# Reshaping a minibinder for a Flavobacterium XAC2610-related protein

The starting design is a 65-residue, three-helix minibinder that leans its second helix against an XAC2610-related protein from Flavobacterium. Every structure and binding outcome here is computed, and none is measured.

Target, possibly a single domain: MKKLTYIFIILLVASCKNAIQNNLTVDKVVVADTVATEALPEHKADTLTKKSNPFLLNKLLCYWEHFFVIDNNVGLEITMKLYDYKTKKLLLEYEYQPKYEDNYDYKSATYFDSINKRHFEDYNFDGFKDFTLYEYGSMPMTSATVIMLFNNETKTFEHSELSAAGIDEIDNVNRILTTHDWDMDNVYYKKYHFDKKGKIKFREEITERDYYPNDTTAMKIKNYQKIINERVVKQRTDTLKE

Starting binder: MKSKELPTKFDSPEDYVDQFEEAIKNGLNVKTVKAKRRTKKMADFLEKTGDLKLLARLLDLVARA

This is the structural model for those sequences.
Amino acid sequence: MKKLTYIFIILLVASCKNAIQNNLTVDKVVVADTVATEALPEHKADTLTKKSNPFLLNKLLCYWEHFFVIDNNVGLEITMKLYDYKTKKLLLEYEYQPKYEDNYDYKSATYFDSINKRHFEDYNFDGFKDFTLYEYGSMPMTSATVIMLFNNETKTFEHSELSAAGIDEIDNVNRILTTHDWDMDNVYYKKYHFDKKGKIKFREEITERDYYPNDTTAMKIKNYQKIINERVVKQRTDTLKE
Amino acid sequence: MKSKELPTKFDSPEDYVDQFEEAIKNGLNVKTVKAKRRTKKMADFLEKTGDLKLLARLLDLVARA
């Protein structure tokens, strides 16, 4: 059946494959369409709001307010809002649709504990926990991990350039974050080297490209760059047989 | 001209599989190392996202080619 997309909250999900939802209904075939008073489930979009108990995050007393749209055609949509408990200032807002392995049990008494455990970690090694969320894409290579860094001066979470398709390593000993992006033939790794205050000292970029000189041979071309202050200060290219 | 190459531009996973099927009809060799790797990447994605009907269709195309 055709999927109806109702948006009660502004959805920032990427690609819109709207059906142009003109009509609807359509229907189908000529003859039996009106005869069957079938008991199809009505299209329903229920809403729910939940608030957490207060909790400490980055030395702030915070609470969640989550808004759920439960649509029997579209599925679950969640708007996550984090507030300072004392001032009611909005610290973080994120909207998404959970899919597949991200199936949240929003009815559970432990829902917010799970959210806090899954989505906060120190990604730039400045001693503050940052927000992250992995979203499955609708096509290969469109899944993404958003990283929102905590800004201790404003007390808010801000989208960061560290956001990528995936996170490969968080090395707390050396303060290195490794992420990657990809397309069908390439993987683009980034290794960010941080100081103790969460500033990037330099990054390394490693591109691995698949190369097929013939039907039975696969090779990988590996390009390395070291980048300081947006300048390439070292680079190397290697070819590896696989 | 009808393409016998692996898909490089597509609008959905189903579009990929449609183009892949057409390429097979036009003579794509599904047993090259490139074809096997591309098939594995798409199959892994379909399995992870739970699109098992399209996964089965993709694997059947490879098996029958």
């Amino acid at each position: 059946m055709k999927k109806l997309t109702y948006i009660f909250i502004i959805l920032l999900v990427a690609s819109c494959k709207n059906a142009i939802q003109n009509n609807l209904t359509v229907d189908k075939v000529v003859v039996a369409d009106t005869v069957a008073t079938e008991a199809l489930p009505e299209h329903k979009a229920d809403t729910l709001t939940k608030k957490s108990n207060p909790f400490l995050l980055n030395k702030l007393l915070c609470y969640w307010e989550h808004f759920f749209v439960i649509d029997n055609n579209v599925g679950l949509e969640i708007t996550m809002k984090l507030y300072d408990y004392k001032t009611k200032k909005l610290l973080l807002e994120y909207e998404y649709q959970p899919k597949y392995e991200d199936n949240y049990d929003y009815k559970s008494a432990t829902y917010f504990d799970s959210i806090n455990k899954r989505h906060f970690e120190d990604y730039n090694f400045d001693g503050f926990k940052d927000f992250t969320l992995y979203e499955y894409g609708s096509m290969p290579m469109t899944s993404a991990t958003v990283i929102m860094l905590f800004n201790n001066e404003t007390k808010t979470f801000e989208h960061s350039e560290l956001s990528a398709a995936g996170i490969d390593e968080i090395d707390n000993v050396n303060r290195i974050l490794t992420t990657h992006d990809w397309d069908m033939d390439n993987v683009y790794y980034k290794k960010y080297h941080f100081d103790k205050k969460g500033k990037i000292k330099f990054r390394e970029e490693i591109t691995e490209r698949d190369y097929y000189p013939n039907d039975t041979t696969a090779m990988k071309i590996k390009n390395y760059q070291k980048i300081i202050n947006e300048r390439v200060v070292k680079q190397r290219t290697d070819t590896l047989k696989e | 001209m009808k393409s016998k190459e692996l898909p490089t531009k597509f609008d959905s996973p189903e579009d990929y599989v449609d183009q892949f099927e057409e390429a097979i009809k036009n003579g794509l060799n599904v047993k090259t190392v490139k074809a096997k790797r591309r098939t594995k990447k798409m199959a892994d994605f379909l399995e992870k996202t739970g699109d098992l009907k399209l996964l089965a269709r993709l694997l059947d195309l490879v098996a029958r080619a």

At one end of helix 2, the binder's V33 rests against the target's Y212, T216 and A218. Midway, its R37, R38 and K41 form salt bridges with target acids. Farther along, its M42 and F45 cover the target's P140. Substitutions are always in the binder, and each mutant is compared with the parent, the best design so far.

## 1. V33→Y

Problem: Does binding get worse or better with V33→Y?

Solution: Much worse, the prediction says. Valine in helix 2 nestles against the target's Y212, T216 and A218, with a backbone hydrogen bond to D215. With tyrosine, no reliable binding arrangement emerges, probably because the ring is too bulky for this niche. The parent stays.

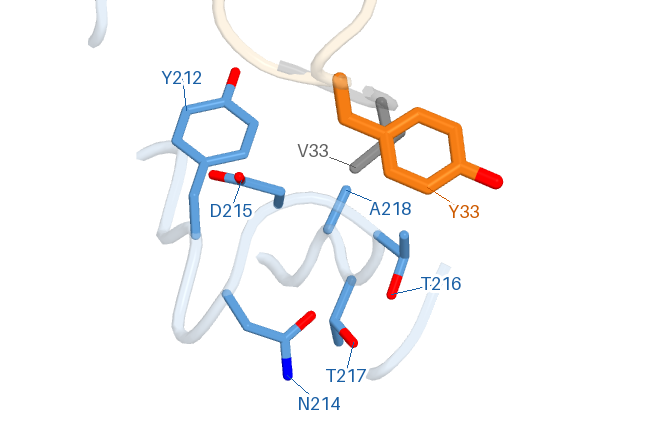
V33→Y near the target's Y212, D215 and T216, with the old side chain gray, the new one orange and target residues blue. In every panel, a dashed line is a polar contact in that particular model; the discussion ignores those that don't recur across predictions.

## 2. K9→Y, R37→K

Problem: Would K9→Y with R37→K make a stronger or a weaker candidate?

Solution: Stronger, by prediction, and both substitutions carry forward. Loop position 9 makes no lasting contact either way. In helix 2, lysine keeps arginine's positive charge, its salt bridges to the target's D210 and E242, and its contact with Y212. The binder shifts, bringing its T49 against the target's Y136 and parting its K41 from D210. Neither substitution can be credited alone.

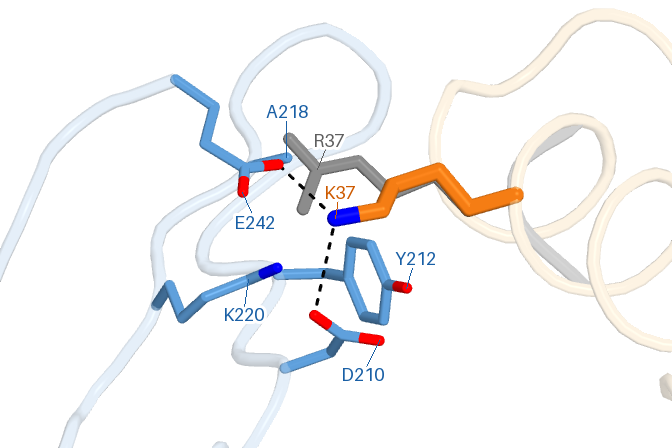
R37→K among the target's D210, Y212 and E242, with the old binder overlaid on the new pose.

## 3. Y16→K, K48→Q, D51→N, L52→N

Problem: What would you expect from Y16→K, K48→Q, D51→N and L52→N together?

Solution: Expect much weaker binding, so the parent stays. The model cannot place this mutant with confidence. In the parent, Y16 of helix 1 lies against the target's M184, while the other positions touch little or nothing. A charged lysine may suit that methionine poorly, and losing L52 may loosen the fold.

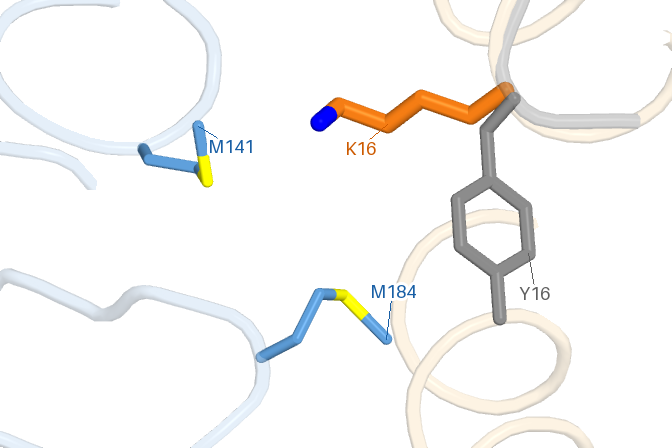
Y16→K beside the target's M141 and M184, overlaid on the parent's pose.

## 4. T32→Y

Problem: Does T32→Y weaken or strengthen binding?

Solution: It is predicted to weaken it greatly, and is dropped. Both residues touch the target's D215 from the loop before helix 2, though the binder shifts. The contacts do not explain the loss; a large ring may disturb the start of the helix.

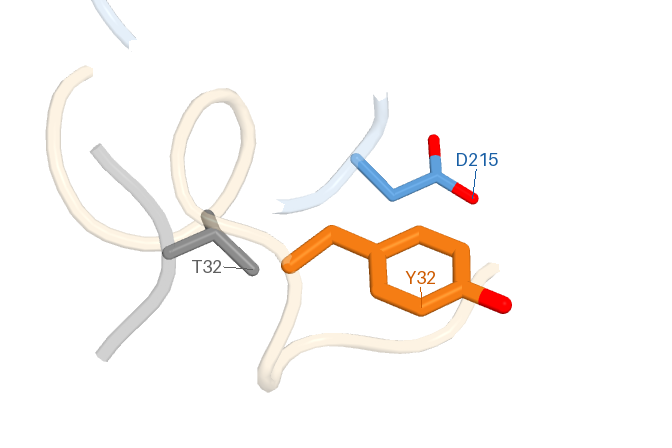
T32→Y next to the target's D215.

## 5. K48→F, T49→A, G50→S, D51→I

Problem: Should the mutant with K48→F, T49→A, G50→S and D51→I bind worse than the parent?

Solution: Yes, far worse in the model, so the parent stays. These positions end helix 2 and begin the next loop. In the parent, T49 meets the target's Y136, G50 and D51 only brush the target, and K48 stays clear. The mutant finds no dependable placement, perhaps because it trims T49 or because the turn needs glycine's flexibility.

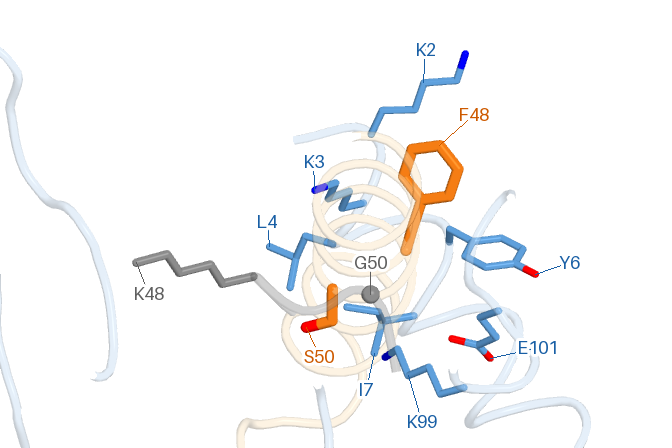
G50→S and K48→F near the target's Y6, K99 and E101, overlaid on the parent's pose.

## 6. V33→S, R38→G, L54→R, L55→F

Problem: Does binding get worse or better with V33→S, R38→G, L54→R and L55→F?

Solution: Much worse, by prediction, and none is kept. No convincing complex forms. Serine makes the niche residue polar, while glycine removes the helix 2 side chain that touches the target's M184 and pairs with D185. The helix 3 leucines make no steady target contact but may support the fold. Any of these could contribute.

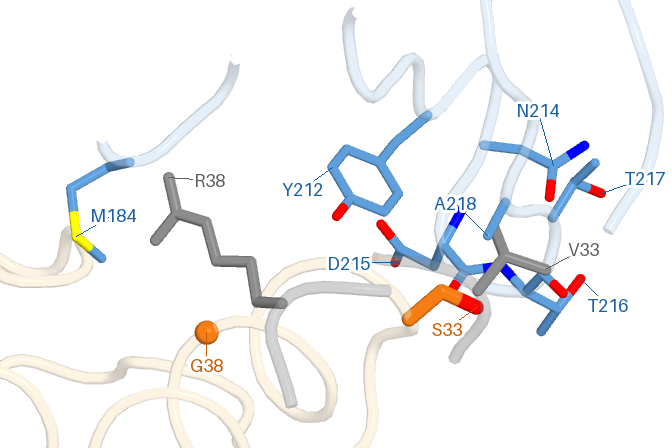
V33→S and R38→G with the target's M184, Y212 and T216.

## 7. F45→E, K48→L, L52→M, R64→L

Problem: Would F45→E, K48→L, L52→M and R64→L make a stronger or a weaker candidate?

Solution: Weaker, the model suggests, so the parent stays. F45 in helix 2 covers the target's P140 and W182. Glutamate hydrogen-bonds to H180 and W182 but leaves P140, and the shifted binder also loses Y136. The new L48 only grazes the target, and the helix 3 positions stay away. Polar bonds may be poor compensation for an aromatic ring here.

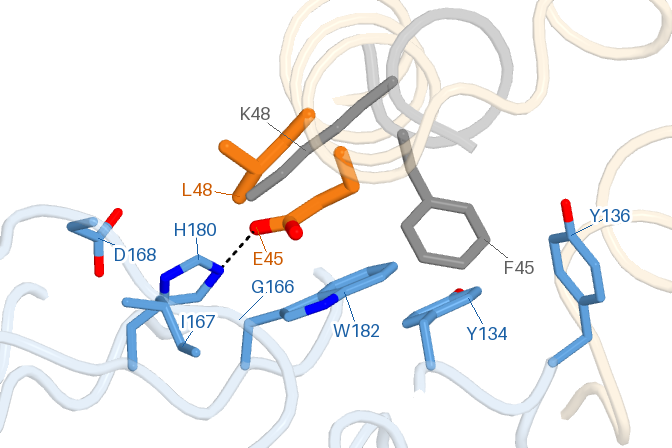
F45→E and K48→L near the target's Y136, H180 and W182.

## 8. V33→N, D51→L

Problem: What would you expect from V33→N with D51→L?

Solution: Expect far weaker binding; the parent stays. The mutant has no trustworthy placement. Asparagine's polar amide may fit badly where valine meets the target's Y212, T216 and T217. However, leucine also replaces a loop aspartate that skims the target's Y136, so the cause is unresolved.

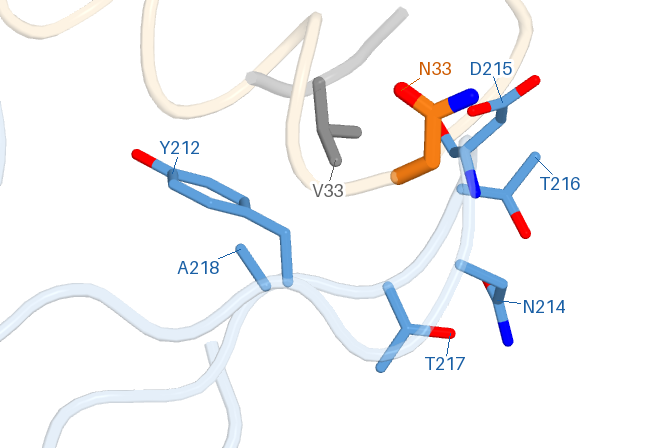
V33→N near the target's Y212, T216 and T217, overlaid on the parent's pose.

## 9. D51→N

Problem: Does D51→N weaken or strengthen binding?

Solution: Neither; predicted binding is steady, and the parent stays. The binder shifts, and this loop residue brushes the target's Y100 instead of Y136. Its negative charge appears dispensable, so this substitution alone is unlikely to explain mutant 3.

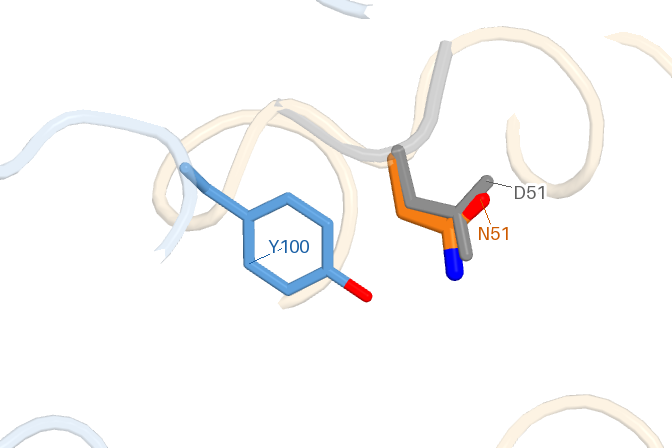
D51→N beside the target's Y100, with the old binder overlaid on the new pose.

## 10. V33→A

Problem: Should the V33→A mutant bind worse than the parent?

Solution: No, it is predicted to bind about equally, and valine stays. Alanine still meets the target's Y212 and T216, touches A218 instead of T217, and keeps the backbone bond to D215. The binder's K41 also regains its salt bridge to D210. A small nonpolar side chain seems sufficient here.

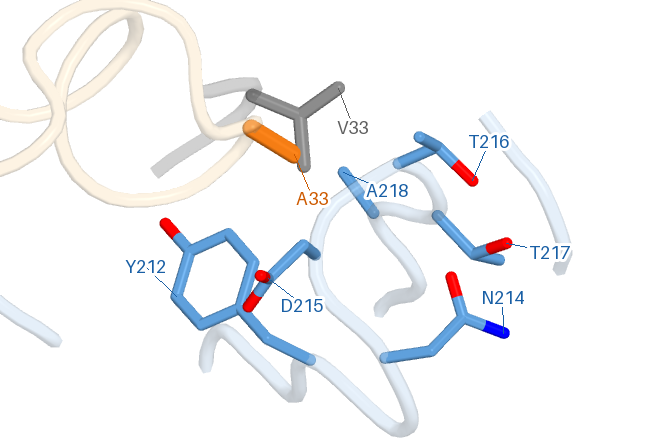
V33→A among the target's Y212, T216 and A218.

## 11. V33→L, T49→Q

Problem: Does binding get worse or better with V33→L and T49→Q?

Solution: Worse, in the prediction, so both are dropped. Leucine keeps valine's contacts, but the binder's nearby K37 loses the target's Y212 and E242. At the helix's far end, glutamine meets the target's K99 where threonine met Y136. Either the extra bulk at 33 or that change of partner could be responsible.

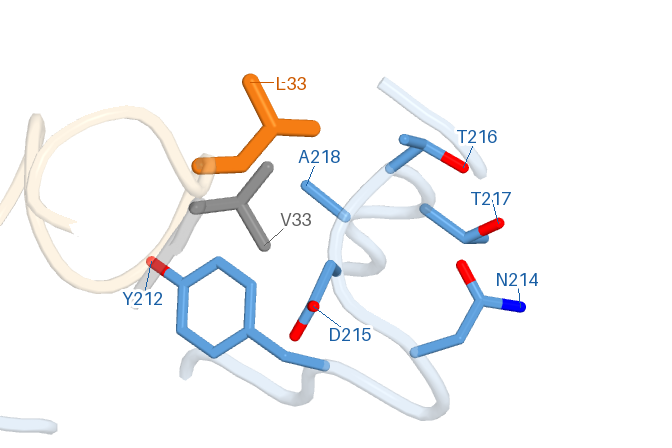
V33→L among the target's Y212, T216 and T217.

## 12. Q19→A, K41→R, F45→Y, D51→N

Problem: Would Q19→A, K41→R, F45→Y and D51→N make a stronger or a weaker candidate?

Solution: Stronger, by prediction, and this mutant becomes the parent. Arginine keeps lysine's contacts with the target's W182 and M184 and its bonds to the backbone of D183, M184 and N186. It adds a salt bridge to D210, plausibly because its broad charged tip can serve several partners. Y45 keeps a ring against the target's P140 and W182, N51 hydrogen-bonds to Y100, and position 19 in helix 1 stays clear.

As the binder shifts, its T8, Y9 and F10 gain contacts with the target's M184, M141 and W182, respectively. No single substitution can claim the gain.

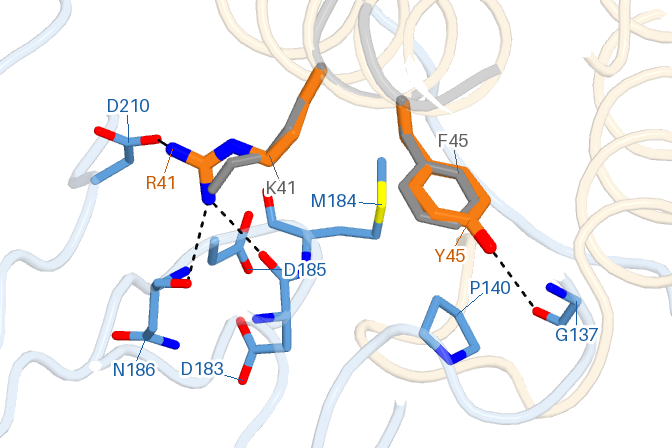
K41→R and F45→Y near the target's P140, M184 and D210, with the old binder overlaid on the new pose.

## 13. F10→L, L28→Q, R41→K, K48→L

Problem: What would you expect from F10→L, L28→Q, R41→K and K48→L?

Solution: Expect much weaker binding, so the parent stays. The binder sits differently. In its opening loop, L10 loses phenylalanine's hold on the target's P140, M141, W182 and M184. K41 keeps the target's D210 and the M184 backbone but gives up arginine's other partners. L48 reaches the target's Y136, and position 28 stays clear. Less nonpolar contact around W182 and M184 is a plausible cause.

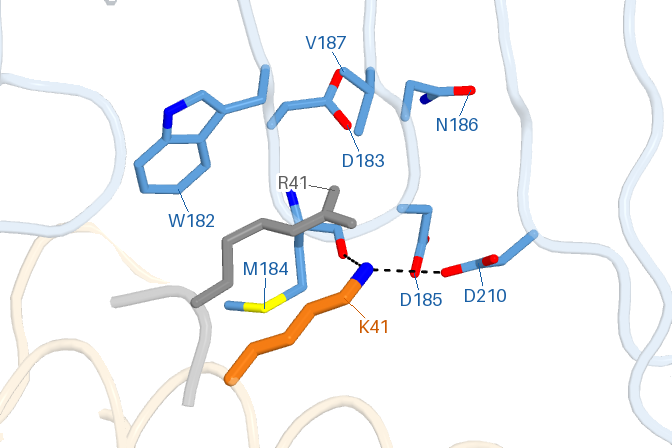
R41→K beside the target's W182, M184 and D210.

## 14. T8→W, A19→N

Problem: Do T8→W and A19→N weaken or strengthen binding?

Solution: They weaken it sharply in the model, and are dropped. T8 shares a backbone hydrogen bond with the target's M184, which tryptophan merely grazes. The binder's Y9 loses M141, and its F10 loses P140 and W182. The bulky ring may pry this loop away, though N19, which has no steady target contact, could also unsettle helix 1.

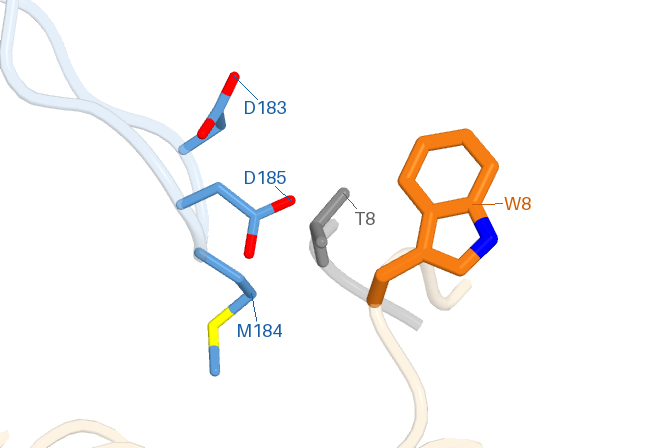
T8→W near the target's D183, M184 and D185.

## 15. E5→D

Problem: Should the E5→D mutant bind worse than the parent?

Solution: No, it is predicted to bind better, and becomes the parent. Neither acid makes lasting target contact, so the effect is presumably indirect, through the opening loop's shape. The binder shifts, and its T8 gains a hydrogen bond to the target's D183 and contact with D185. Meanwhile, its F10 leaves P140 and W182, and its R41 loses the M184 backbone bond, so the contacts do not clearly explain the gain.

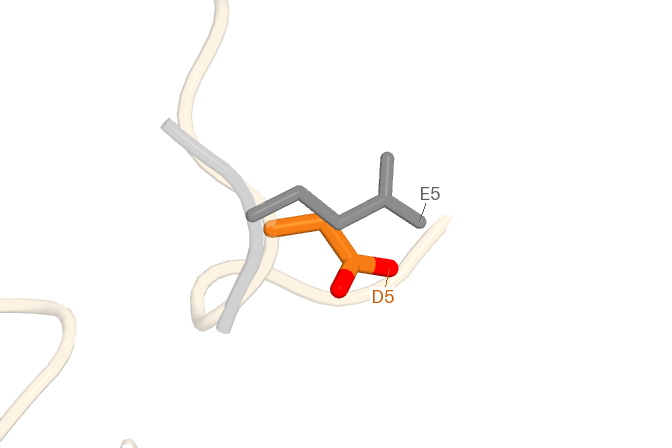
E5→D, with the old binder overlaid on the new pose and no target residue close enough to draw.

## 16. D11→S, R57→K, L59→R, D60→E

Problem: Does binding get worse or better with D11→S, R57→K, L59→R and D60→E?

Solution: Far worse, by prediction, so the parent stays. Loop residue D11 skims the target's G137, M139 and P140, whereas serine forms a backbone hydrogen bond with S138. The binder shifts toward M139, its E14 loses the target's Y100, and its R41 loses W182 and the D183 backbone. The helix 3 positions make no steady target contact, though a charge at 59 might disturb the fold.

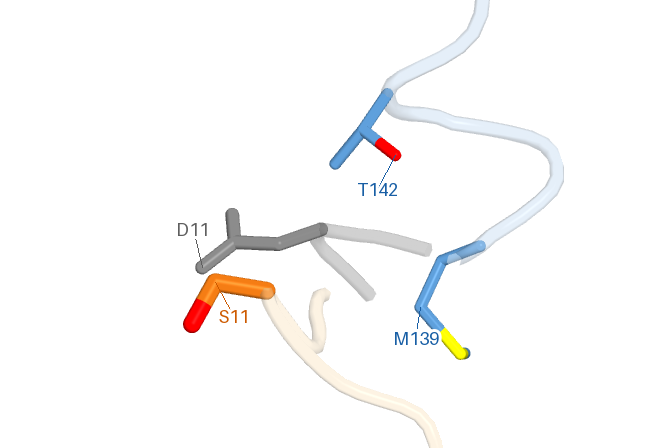
D11→S near the target's M139 and T142.

## What this target wants

The best design is mutant 15, carrying E5→D, K9→Y, Q19→A, R37→K, K41→R, F45→Y and D51→N. It has a confidently modelled interface and is predicted to bind far better than the start.

Final binder: MKSKDLPTYFDSPEDYVDAFEEAIKNGLNVKTVKAKKRTKRMADYLEKTGNLKLLARLLDLVARA

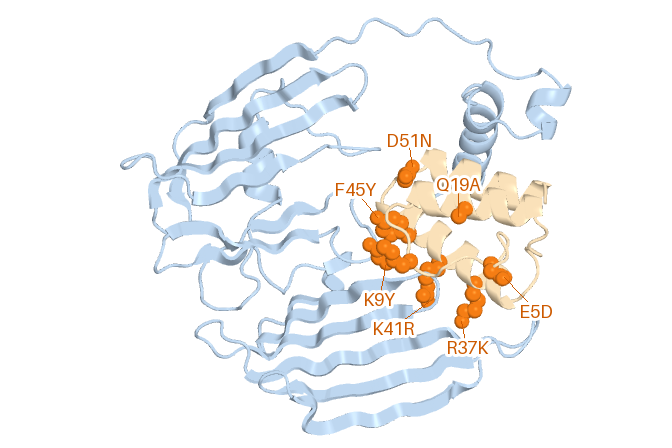
The final complex, with the target pale blue, the binder pale orange and side chains that differ from the start as orange spheres.

Helix 2 carries the interface. The predictions favor valine or alanine at binder position 33, against the target's Y212 and T216. They favor positive side chains at 37, 38 and 41, facing the target's D210, E242 and D185, with R41 also bonding to target backbone.

The favored design covers the target's P140, M141, W182 and M184 with its Y9, F10, Y16, M42 and Y45. At the edges, its compact T8 bonds to the target's D183 and M184, its T49 meets Y134 and Y136, and its E14 and N51 meet Y100. Away from the target, aspartate is favored over glutamate at 5.

The clearest thing to avoid is tyrosine at binder position 32 or 33. Less certainly, since these come with other substitutions, the predictions disfavor polar residues at 33, tryptophan at 8, and removing the rings at 10, 16 or 45.